# Fitting a minibinder to dynein axonemal light chain 1

A tryptophan lies on the strands of dynein axonemal light chain 1, from Amniota, offering its broad ring to a binder. Around it are serines, tyrosines and several charged side chains.

Target sequence: MDASLSTLGNCEKLSLSTNCIEKIANLNGLKNLRILSLGRNNIKNLNGLEAVGDTLEELWISYNFIEKLKGIHVMKKLKILYMSNNLVKDWAEFVKLAELPCLEDLVFVGNPLEEKHSAEGNWIDEATKRVPKLKKLDGTPVIKEDEEEES

Starting binder sequence: GSREEVEEIFRSLLVMLDTGRGSIKEIISLLKELAENAEDEEDRAKLEELEAAFAEELEKGNGDVSDASEELINKAYAVVESIFFKFLDQQ

Structure prediction before any mutation:
């Protein structure tokens, strides 16, 4: 990612999708960034996102090679996370999303974890149990009109 | 429609393209609505071109988003994302 990105201090929305980005870098100057699109790159981890963790509300990072969600907790305002078609395969990684105080809308289709549990017929139930604040999962509203209601 | 309705159309379409879930008929319907609301003739032309490309998929017998070529899906996502960012910059 180019060092000139740091000169975009007033930028609230940035798309770097469909590039050959391998590492997230040079976001320190983006003090007002709310929406970041990094889809269809070669990103393997979330290192570098801490620079915008206090402001970012939407992260679109689908079609990358992310296996681990280490560092995701820094995204204090993240409301929307689109990360379809990555390489997350473990519930131990998925549960880190529960640490996000504002997360409401998640797209996770196409990760090995989702594919396994969709084949077993329990993806929605198992995911929403672990991240109960979700309002939308994979484009479908999560039913929670009675917060204490169970299935 | 209202600005909130148009925003939801953009988001629904982008999620369908991102997940590969949904019907091509619905993509066509959403593209038609976005084209009708486009402020810019160039954007409208791009959306109508996408609509025609997905209509061609239906003619081949492909009814689900997952049946469309990766090339078409990637192009559609990039075009719609670009137009959506312009939409969001408007008050």
């Amino acid at each position: 990612m180019d060092a000139s990105l740091s000169t975009l201090g007033n930028c609230e929305k940035l798309s770097l999708s469909t590039n050959c980005i391998e590492k997230i870098a040079n976001l320190n100057g983006l003090k007002n960034l709310r929406i970041l699109s990094l889809g269809r790159n070669n990103i393997k981890n979330l290192n570098g996102l801490e620079a915008v963790g206090d402001t970012l509300e939407e992260l679109w990072i689908s079609y990358n090679f992310i296996e681990k969600l280490k560092g995701i907790h820094v995204m204090k305002k993240l409301k929307i996370l689109y990360m379809s078609n990555n390489l997350v395969k473990d519930w131990a990684e998925f549960v880190k999303l529960a640490e996000l105080p504002c997360l409401e809308d998640l797209v996770f289709v196409g990760n090995p974890l989702e594919e396994k549990h969709s084949a077993e017929g329990n993806w929605i139930d198992e995911a929403t149990k672990r991240v109960p604040k979700l309002k939308k999962l994979d484009g479908t509203p999560v039913i929670k009109e009675d917060e204490e209601e169970e299935s | 429609g209202s600005r909130e309705e148009v925003e939801e159309i953009f988001r629904s379409l982008l999620v369908m393209l991102d997940t590969g879930r949904g019907s091509i008929k619905e993509i066509i319907s959403l593209l038609k609505e976005l084209a009708e609301n486009a402020e810019d003739e160039e954007d409208r032309a791009k959306l109508e071109e996408l609509e025609a490309a997905f209509a061609e998929e239906l003619e081949k017998g492909n009814g689900d988003v997952s049946d469309a070529s990766e090339e078409l899906i990637n192009k559609a996502y990039a075009v719609v994302e670009s137009i959506f960012f312009k939409f969001l910059d408007q008050q």

The 91-residue binder meets this tryptophan, target Trp60, with helices 1 and 4. All structures here come from modelling, and every effect on binding is predicted from them rather than measured.

## Trial 1

What happens on mutating binder arginine 11 to methionine, arginine 21 to isoleucine and phenylalanine 85 to arginine?

Result: A large predicted loss. On helix 1, Met11 cannot keep the salt bridge to target Glu58. On helix 4, Arg85 trades broad packing, including against target Ile35 and Trp60, for a hydrogen bond to the backbone of target Ser15. Loop residue Ile21 adds contacts, but the whole binder shifts, and no single mutation can be blamed.

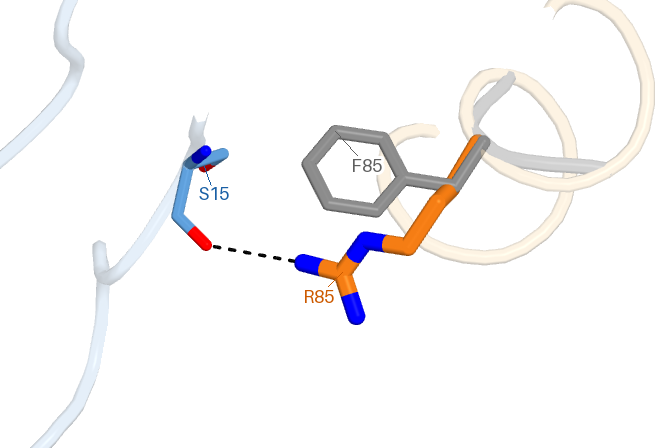
Phenylalanine 85 (gray, old binder laid onto the new pose) to arginine (orange), with target Ser15 (blue). Dashes in these pictures mark polar contacts in a single prediction; the text counts only contacts that most of the models share.

## Trial 2

How does aspartate 18 to alanine fare on helix 1?

Result: Predicted affinity is lower. Alanine loses the hydrogen bonds to target Ser62 and Ser84 and only grazes the surface, suggesting that these hydroxyls favor a polar partner.

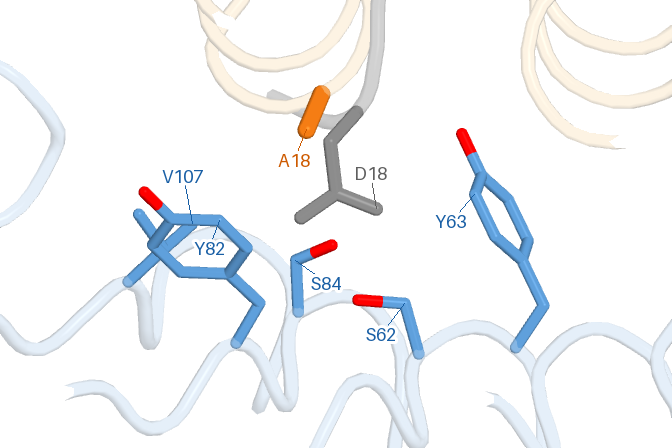
Aspartate 18 to alanine, near target Ser62 and Ser84.

## Trial 3

What does alanine 53 to leucine do on helix 3?

Result: It is predicted to be beneficial and joins the running best. Neither side chain steadily touches the target. Binder Arg11 gains a hydrogen bond to target Tyr82 while binder Tyr77 loosens from target Arg40, but the contacts offer no direct explanation.

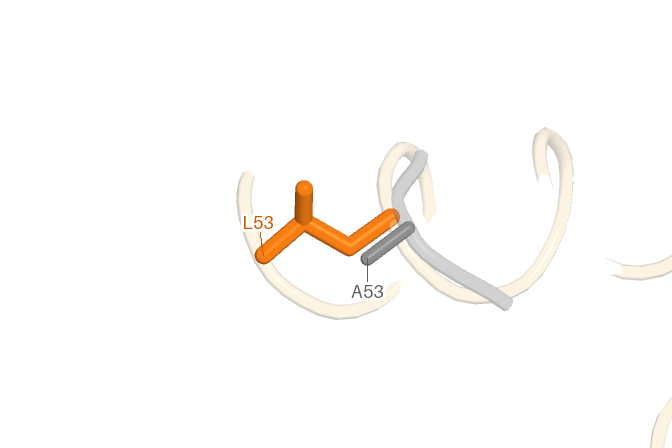
Alanine 53 to leucine, with no target residue close enough to draw.

## Trial 4

What follows from tyrosine 77 to alanine, glutamate 81 to aspartate and leucine 88 to isoleucine, all on helix 4?

Result: The set is predicted to be very damaging. Asp81 still bonds to target Ser15, Ser17 and Ser37 but no longer rests against target Trp60, perhaps because it is shorter. Position 77 remains marginal. Ile88 stays against target Lys13, which loses its salt bridge with binder Asp89.

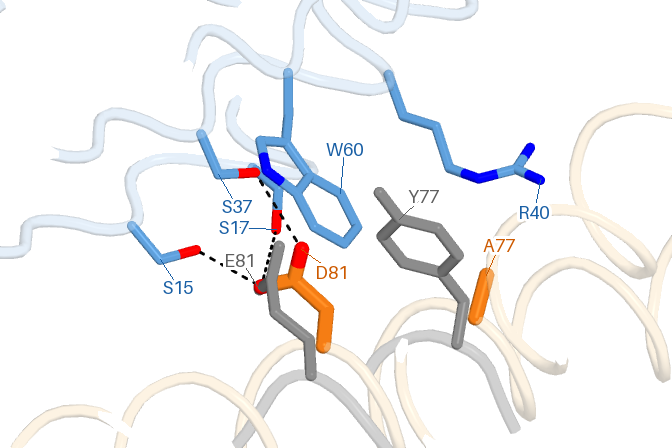
Glutamate 81 to aspartate and tyrosine 77 to alanine, with target Ser15, Ser17, Ser37, Arg40 and Trp60.

## Trial 5

What about glutamate 51 to glutamine, tyrosine 77 to phenylalanine and alanine 78 to lysine?

Result: A predicted gain, and all three carry forward. Phe77 settles against target Trp60, which the tyrosine only brushed, and Lys78 reaches target Thr18. Position 51, on helix 3, has no lasting contact. The added packing may outweigh a few hydrogen bonds lost elsewhere.

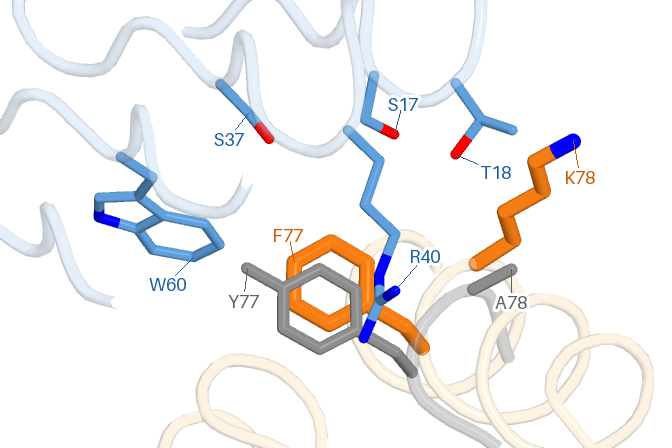
Tyrosine 77 to phenylalanine and alanine 78 to lysine, near target Thr18 and Trp60.

## Trial 6

How does helix 1 respond to glutamate 8 to alanine and leucine 14 to isoleucine?

Result: Predicted affinity is higher, making this the running best. Position 8 has no stable contact just before or after the mutation, and Ile14 leans on target Trp60 as leucine did. The contacts leave the gain unexplained.

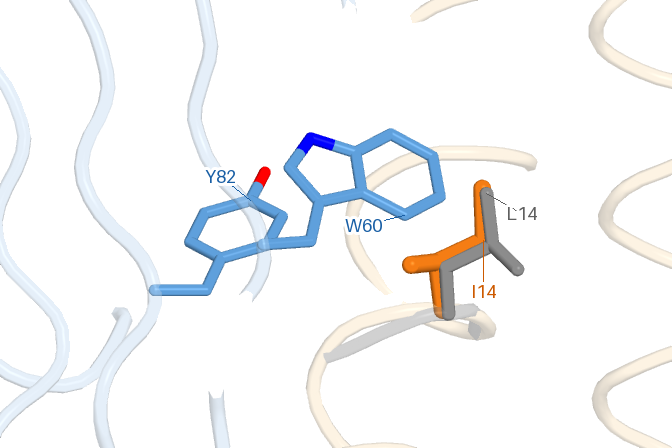
Leucine 14 to isoleucine, beside target Trp60 and Tyr82.

## Trial 7

What comes of aspartate 18 to proline with asparagine 74 to tyrosine?

Result: The pair is predicted to be deleterious. Pro18 meets target Tyr63 but gives up the bond to target Ser62, and proline may also strain helix 1. On helix 4, Tyr74 hydrogen-bonds to target Thr18 instead of target Arg40, while binder Phe77 leaves target Trp60.

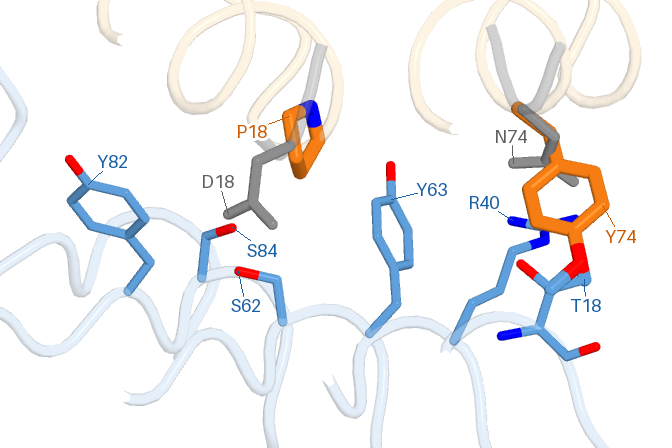
Aspartate 18 to proline and asparagine 74 to tyrosine, with target Thr18, Arg40, Ser62 and Tyr63.

## Trial 8

Where do aspartate 18 to glutamate and glutamate 81 to glutamine lead?

Result: To a predicted loss. Both keep their hydrogen bonds to the target's serines, and Gln81 still lies against target Trp60, so the contacts give no clear cause. Extra length at 18 or lost charge at 81 may matter.

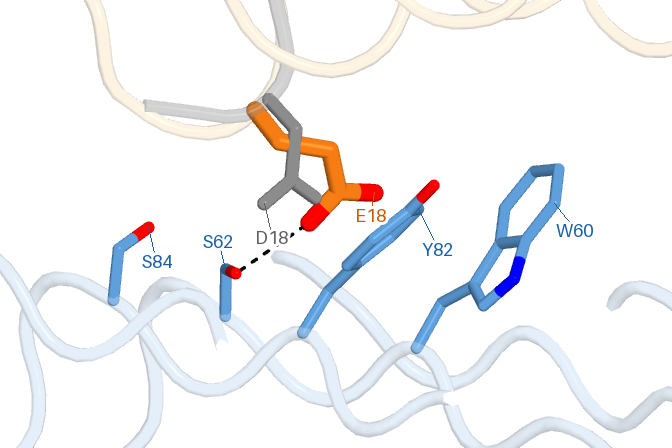
Aspartate 18 to glutamate, near target Ser62 and Ser84.

## Trial 9

What if arginine 11 to glutamate accompanies aspartate 18 to glutamate and aspartate 89 to glutamate?

Result: Predicted affinity is much lower. Glu18 keeps the bond to target Ser62, but salt bridges vanish between binder position 11 and target Glu58, and between binder position 89 and target Lys13. Reversing the charge at 11 plausibly turns attraction into repulsion.

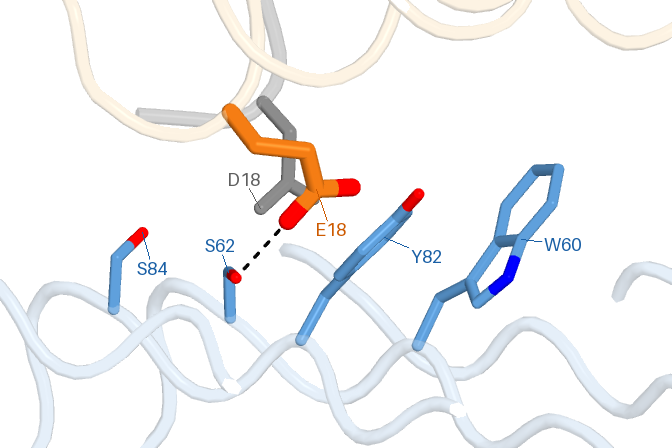
Aspartate 18 to glutamate, with target Trp60, Ser62, Tyr82 and Ser84.

## Trial 10

How do two aromatic mutations fare, arginine 11 to phenylalanine and arginine 21 to tyrosine?

Result: They are predicted to be strongly deleterious. Tyr21 touches target Val109 as arginine did. Phe11 nestles against target Ile80 and Tyr82 but cannot pair with target Glu58, and binder Phe77 slips off target Trp60. The new packing seems a poor substitute for the salt bridge.

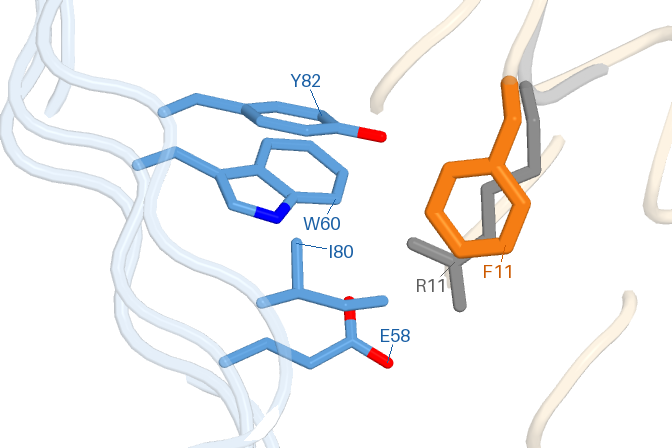
Arginine 11 to phenylalanine, with target Glu58, Ile80 and Tyr82.

## Trial 11

What is the effect of glutamate 26 to glutamine, glutamate 70 to methionine and isoleucine 73 to asparagine?

Result: Together they are predicted to be advantageous and enter the running best. Positions 70 and 73 on helix 4 previously only skimmed target Arg40. Now the flexible, nonpolar Met70 lies against target Tyr63, and Asn73 gives target Arg40 a hydrogen-bond partner. Position 26, on helix 2, stays out of steady contact.

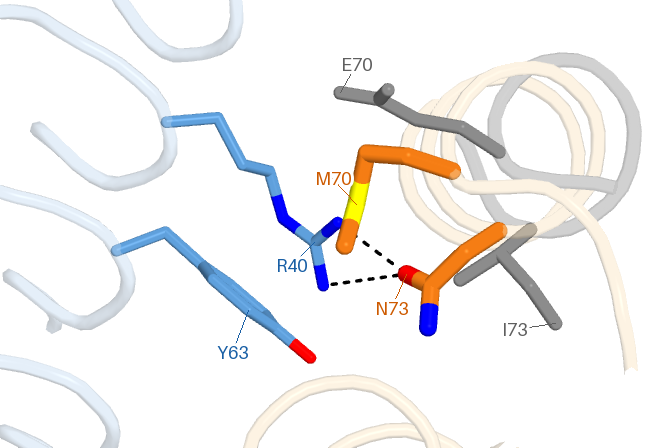
Glutamate 70 to methionine and isoleucine 73 to asparagine, beside target Arg40 and Tyr63.

## Trial 12

What happens with leucine 17 to histidine, aspartate 18 to asparagine and threonine 19 to isoleucine on helix 1?

Result: A predicted loss. His17 lacks leucine's backbone hydrogen bonds to target Arg40 and Tyr63. Neutral Asn18 still bonds to target Ser62 but forfeits the salt bridge that aspartate makes with target Arg40 in the running best. Ile19 adds contact with target Val107, apparently without making up the difference.

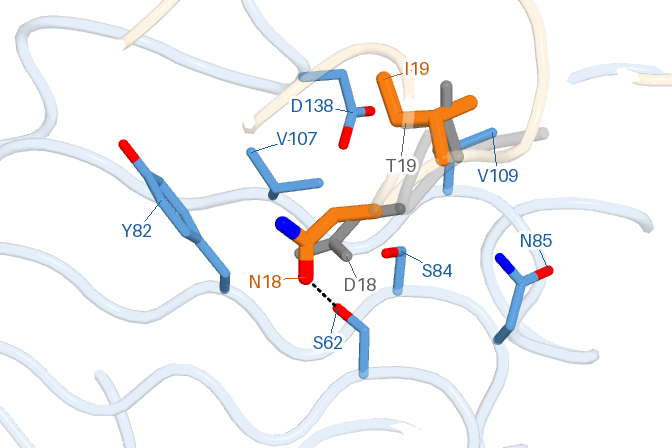
Aspartate 18 to asparagine and threonine 19 to isoleucine, near target Ser62, Val107 and Val109.

## Trial 13

What does methionine 70 to aspartate do alone?

Result: It is predicted to be damaging. The short, charged side chain loses touch with target Tyr63, and binder Asp18 loses its salt bridge to target Arg40. This suggests that methionine's reach and nonpolar surface are useful here.

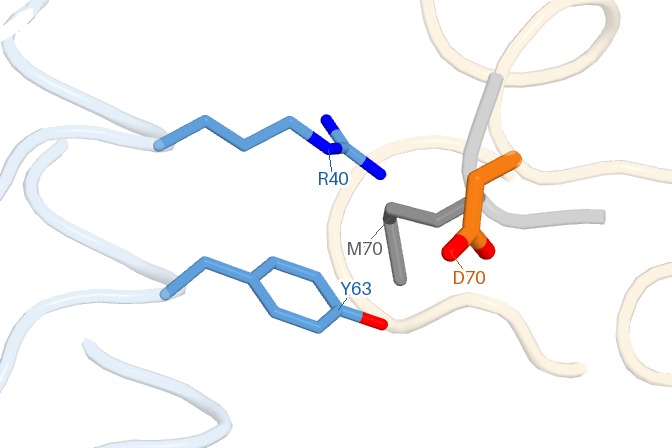
Methionine 70 to aspartate, with target Arg40 and Tyr63.

## Trial 14

How does helix 4 take asparagine 74 to aspartate and phenylalanine 85 to glutamate?

Result: Predicted affinity is far lower. Asp74 forms a salt bridge with target Arg40 as binder Asp18 loses its own. Glu85 abandons the ring's contacts with target Ile35 and Trp60, a nonpolar patch that probably suits a charge poorly.

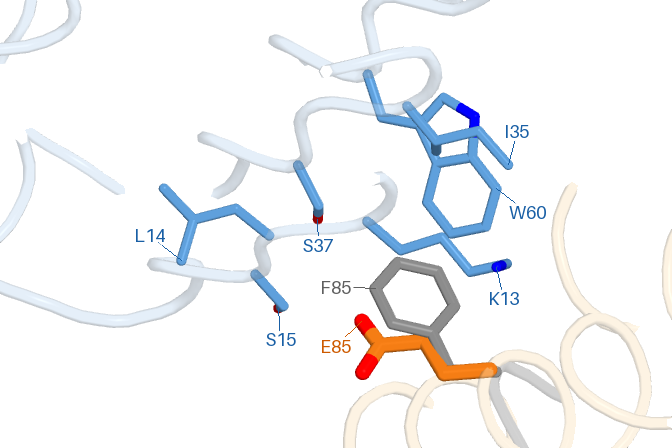
Phenylalanine 85 to glutamate, with target Lys13, Leu14, Ser15, Ile35 and Trp60.

## Trial 15

What about aspartate 18 to tyrosine, arginine 21 to lysine and asparagine 73 to leucine?

Result: The predicted loss is large. Tyr18 spreads across target Trp60, Tyr63 and Tyr82, and Lys21 reaches target Val109. However, target Arg40 loses its polar partners at binder positions 18 and 73, which may cost more than the packing returns.

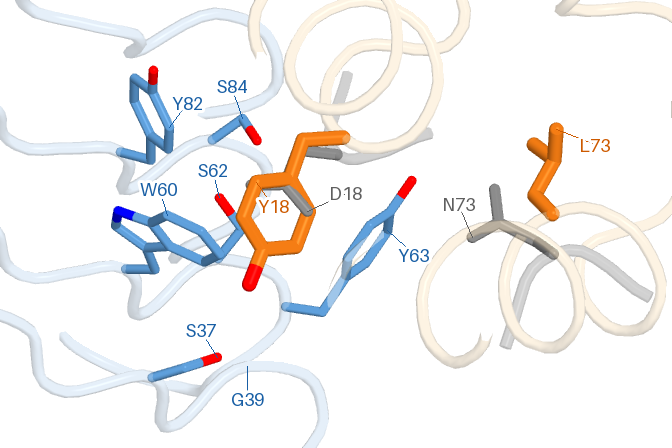
Aspartate 18 to tyrosine and asparagine 73 to leucine, near target Trp60, Ser62, Tyr63 and Tyr82.

## Trial 16

What follows from lysine 78 to isoleucine, glutamate 81 to lysine and leucine 88 to arginine?

Result: This combination is predicted to be highly damaging. Ile78 loses target Thr18, while Lys81 keeps the bonds to the target's serines. Arg88 pairs with target Glu58 but also approaches target Arg34, so repulsion between like charges may contribute.

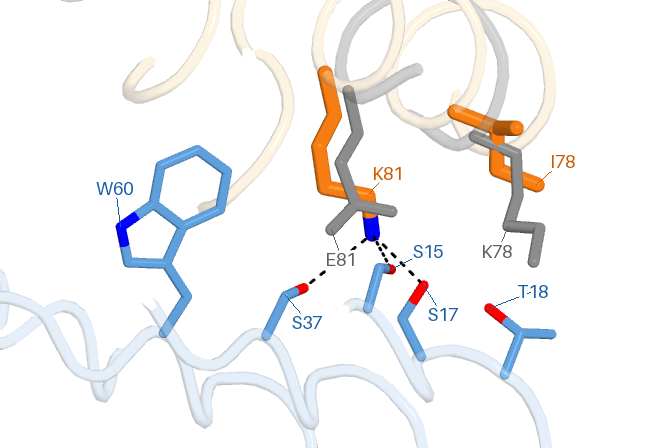
Glutamate 81 to lysine and lysine 78 to isoleucine, with target Ser15, Ser17, Thr18, Ser37 and Trp60.

## Trial 17

How does isoleucine 14 to valine compare?

Result: It is predicted to be neutral, and the running best keeps isoleucine. Valine also touches target Trp60 and Tyr82, so the extra carbon appears dispensable.

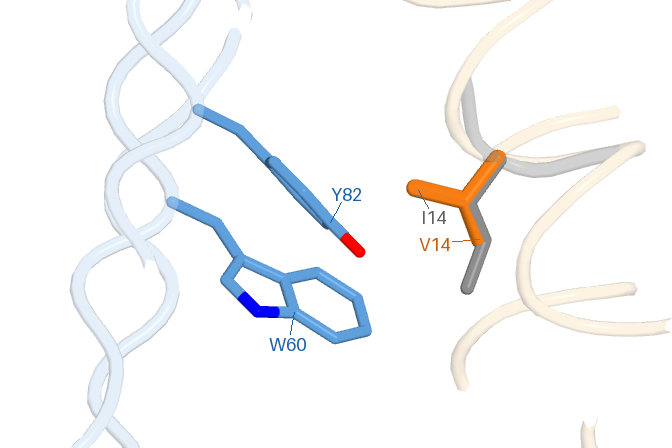
Isoleucine 14 to valine, beside target Trp60 and Tyr82.

## What the predictions favor

The best design overall comes from trial 11 and includes the mutations of trials 3, 5 and 6. Its interface is confidently modelled, with a large predicted gain over the start.

Final binder sequence: GSREEVEAIFRSLIVMLDTGRGSIKQIISLLKELAENAEDEEDRAKLEELQALFAEELEKGNGDVSDASMELNNKAFKVVESIFFKFLDQQ

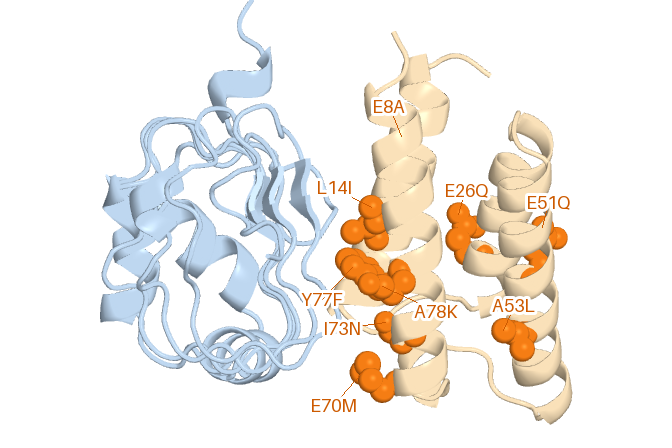
The final complex, with the target pale blue, the binder pale orange and side chains that differ from the start as orange spheres.

On binder helix 1, the predictions favor arginine at 11 for target Glu58, a branched nonpolar residue at 14 for target Trp60 and Tyr82, and aspartate at 18 for target Ser62 and Arg40. Every design replacing Asp18 fares worse, though only alanine is tried alone.

On helix 4, they favor phenylalanines at 77 and 85 around target Trp60, alongside the unvaried binder Phe84, and glutamate at 81 to span that ring and the target's serines. Methionine at 70 suits target Tyr63, and asparagines at 73 and 74 suit target Arg40.

Most of these preferences are inferred from combined mutations. Within that limit, the predictions argue against placing a charge at 85, shortening position 81 or changing its charge, and trading the polar partners of target Glu58 and Arg40 for extra bulk.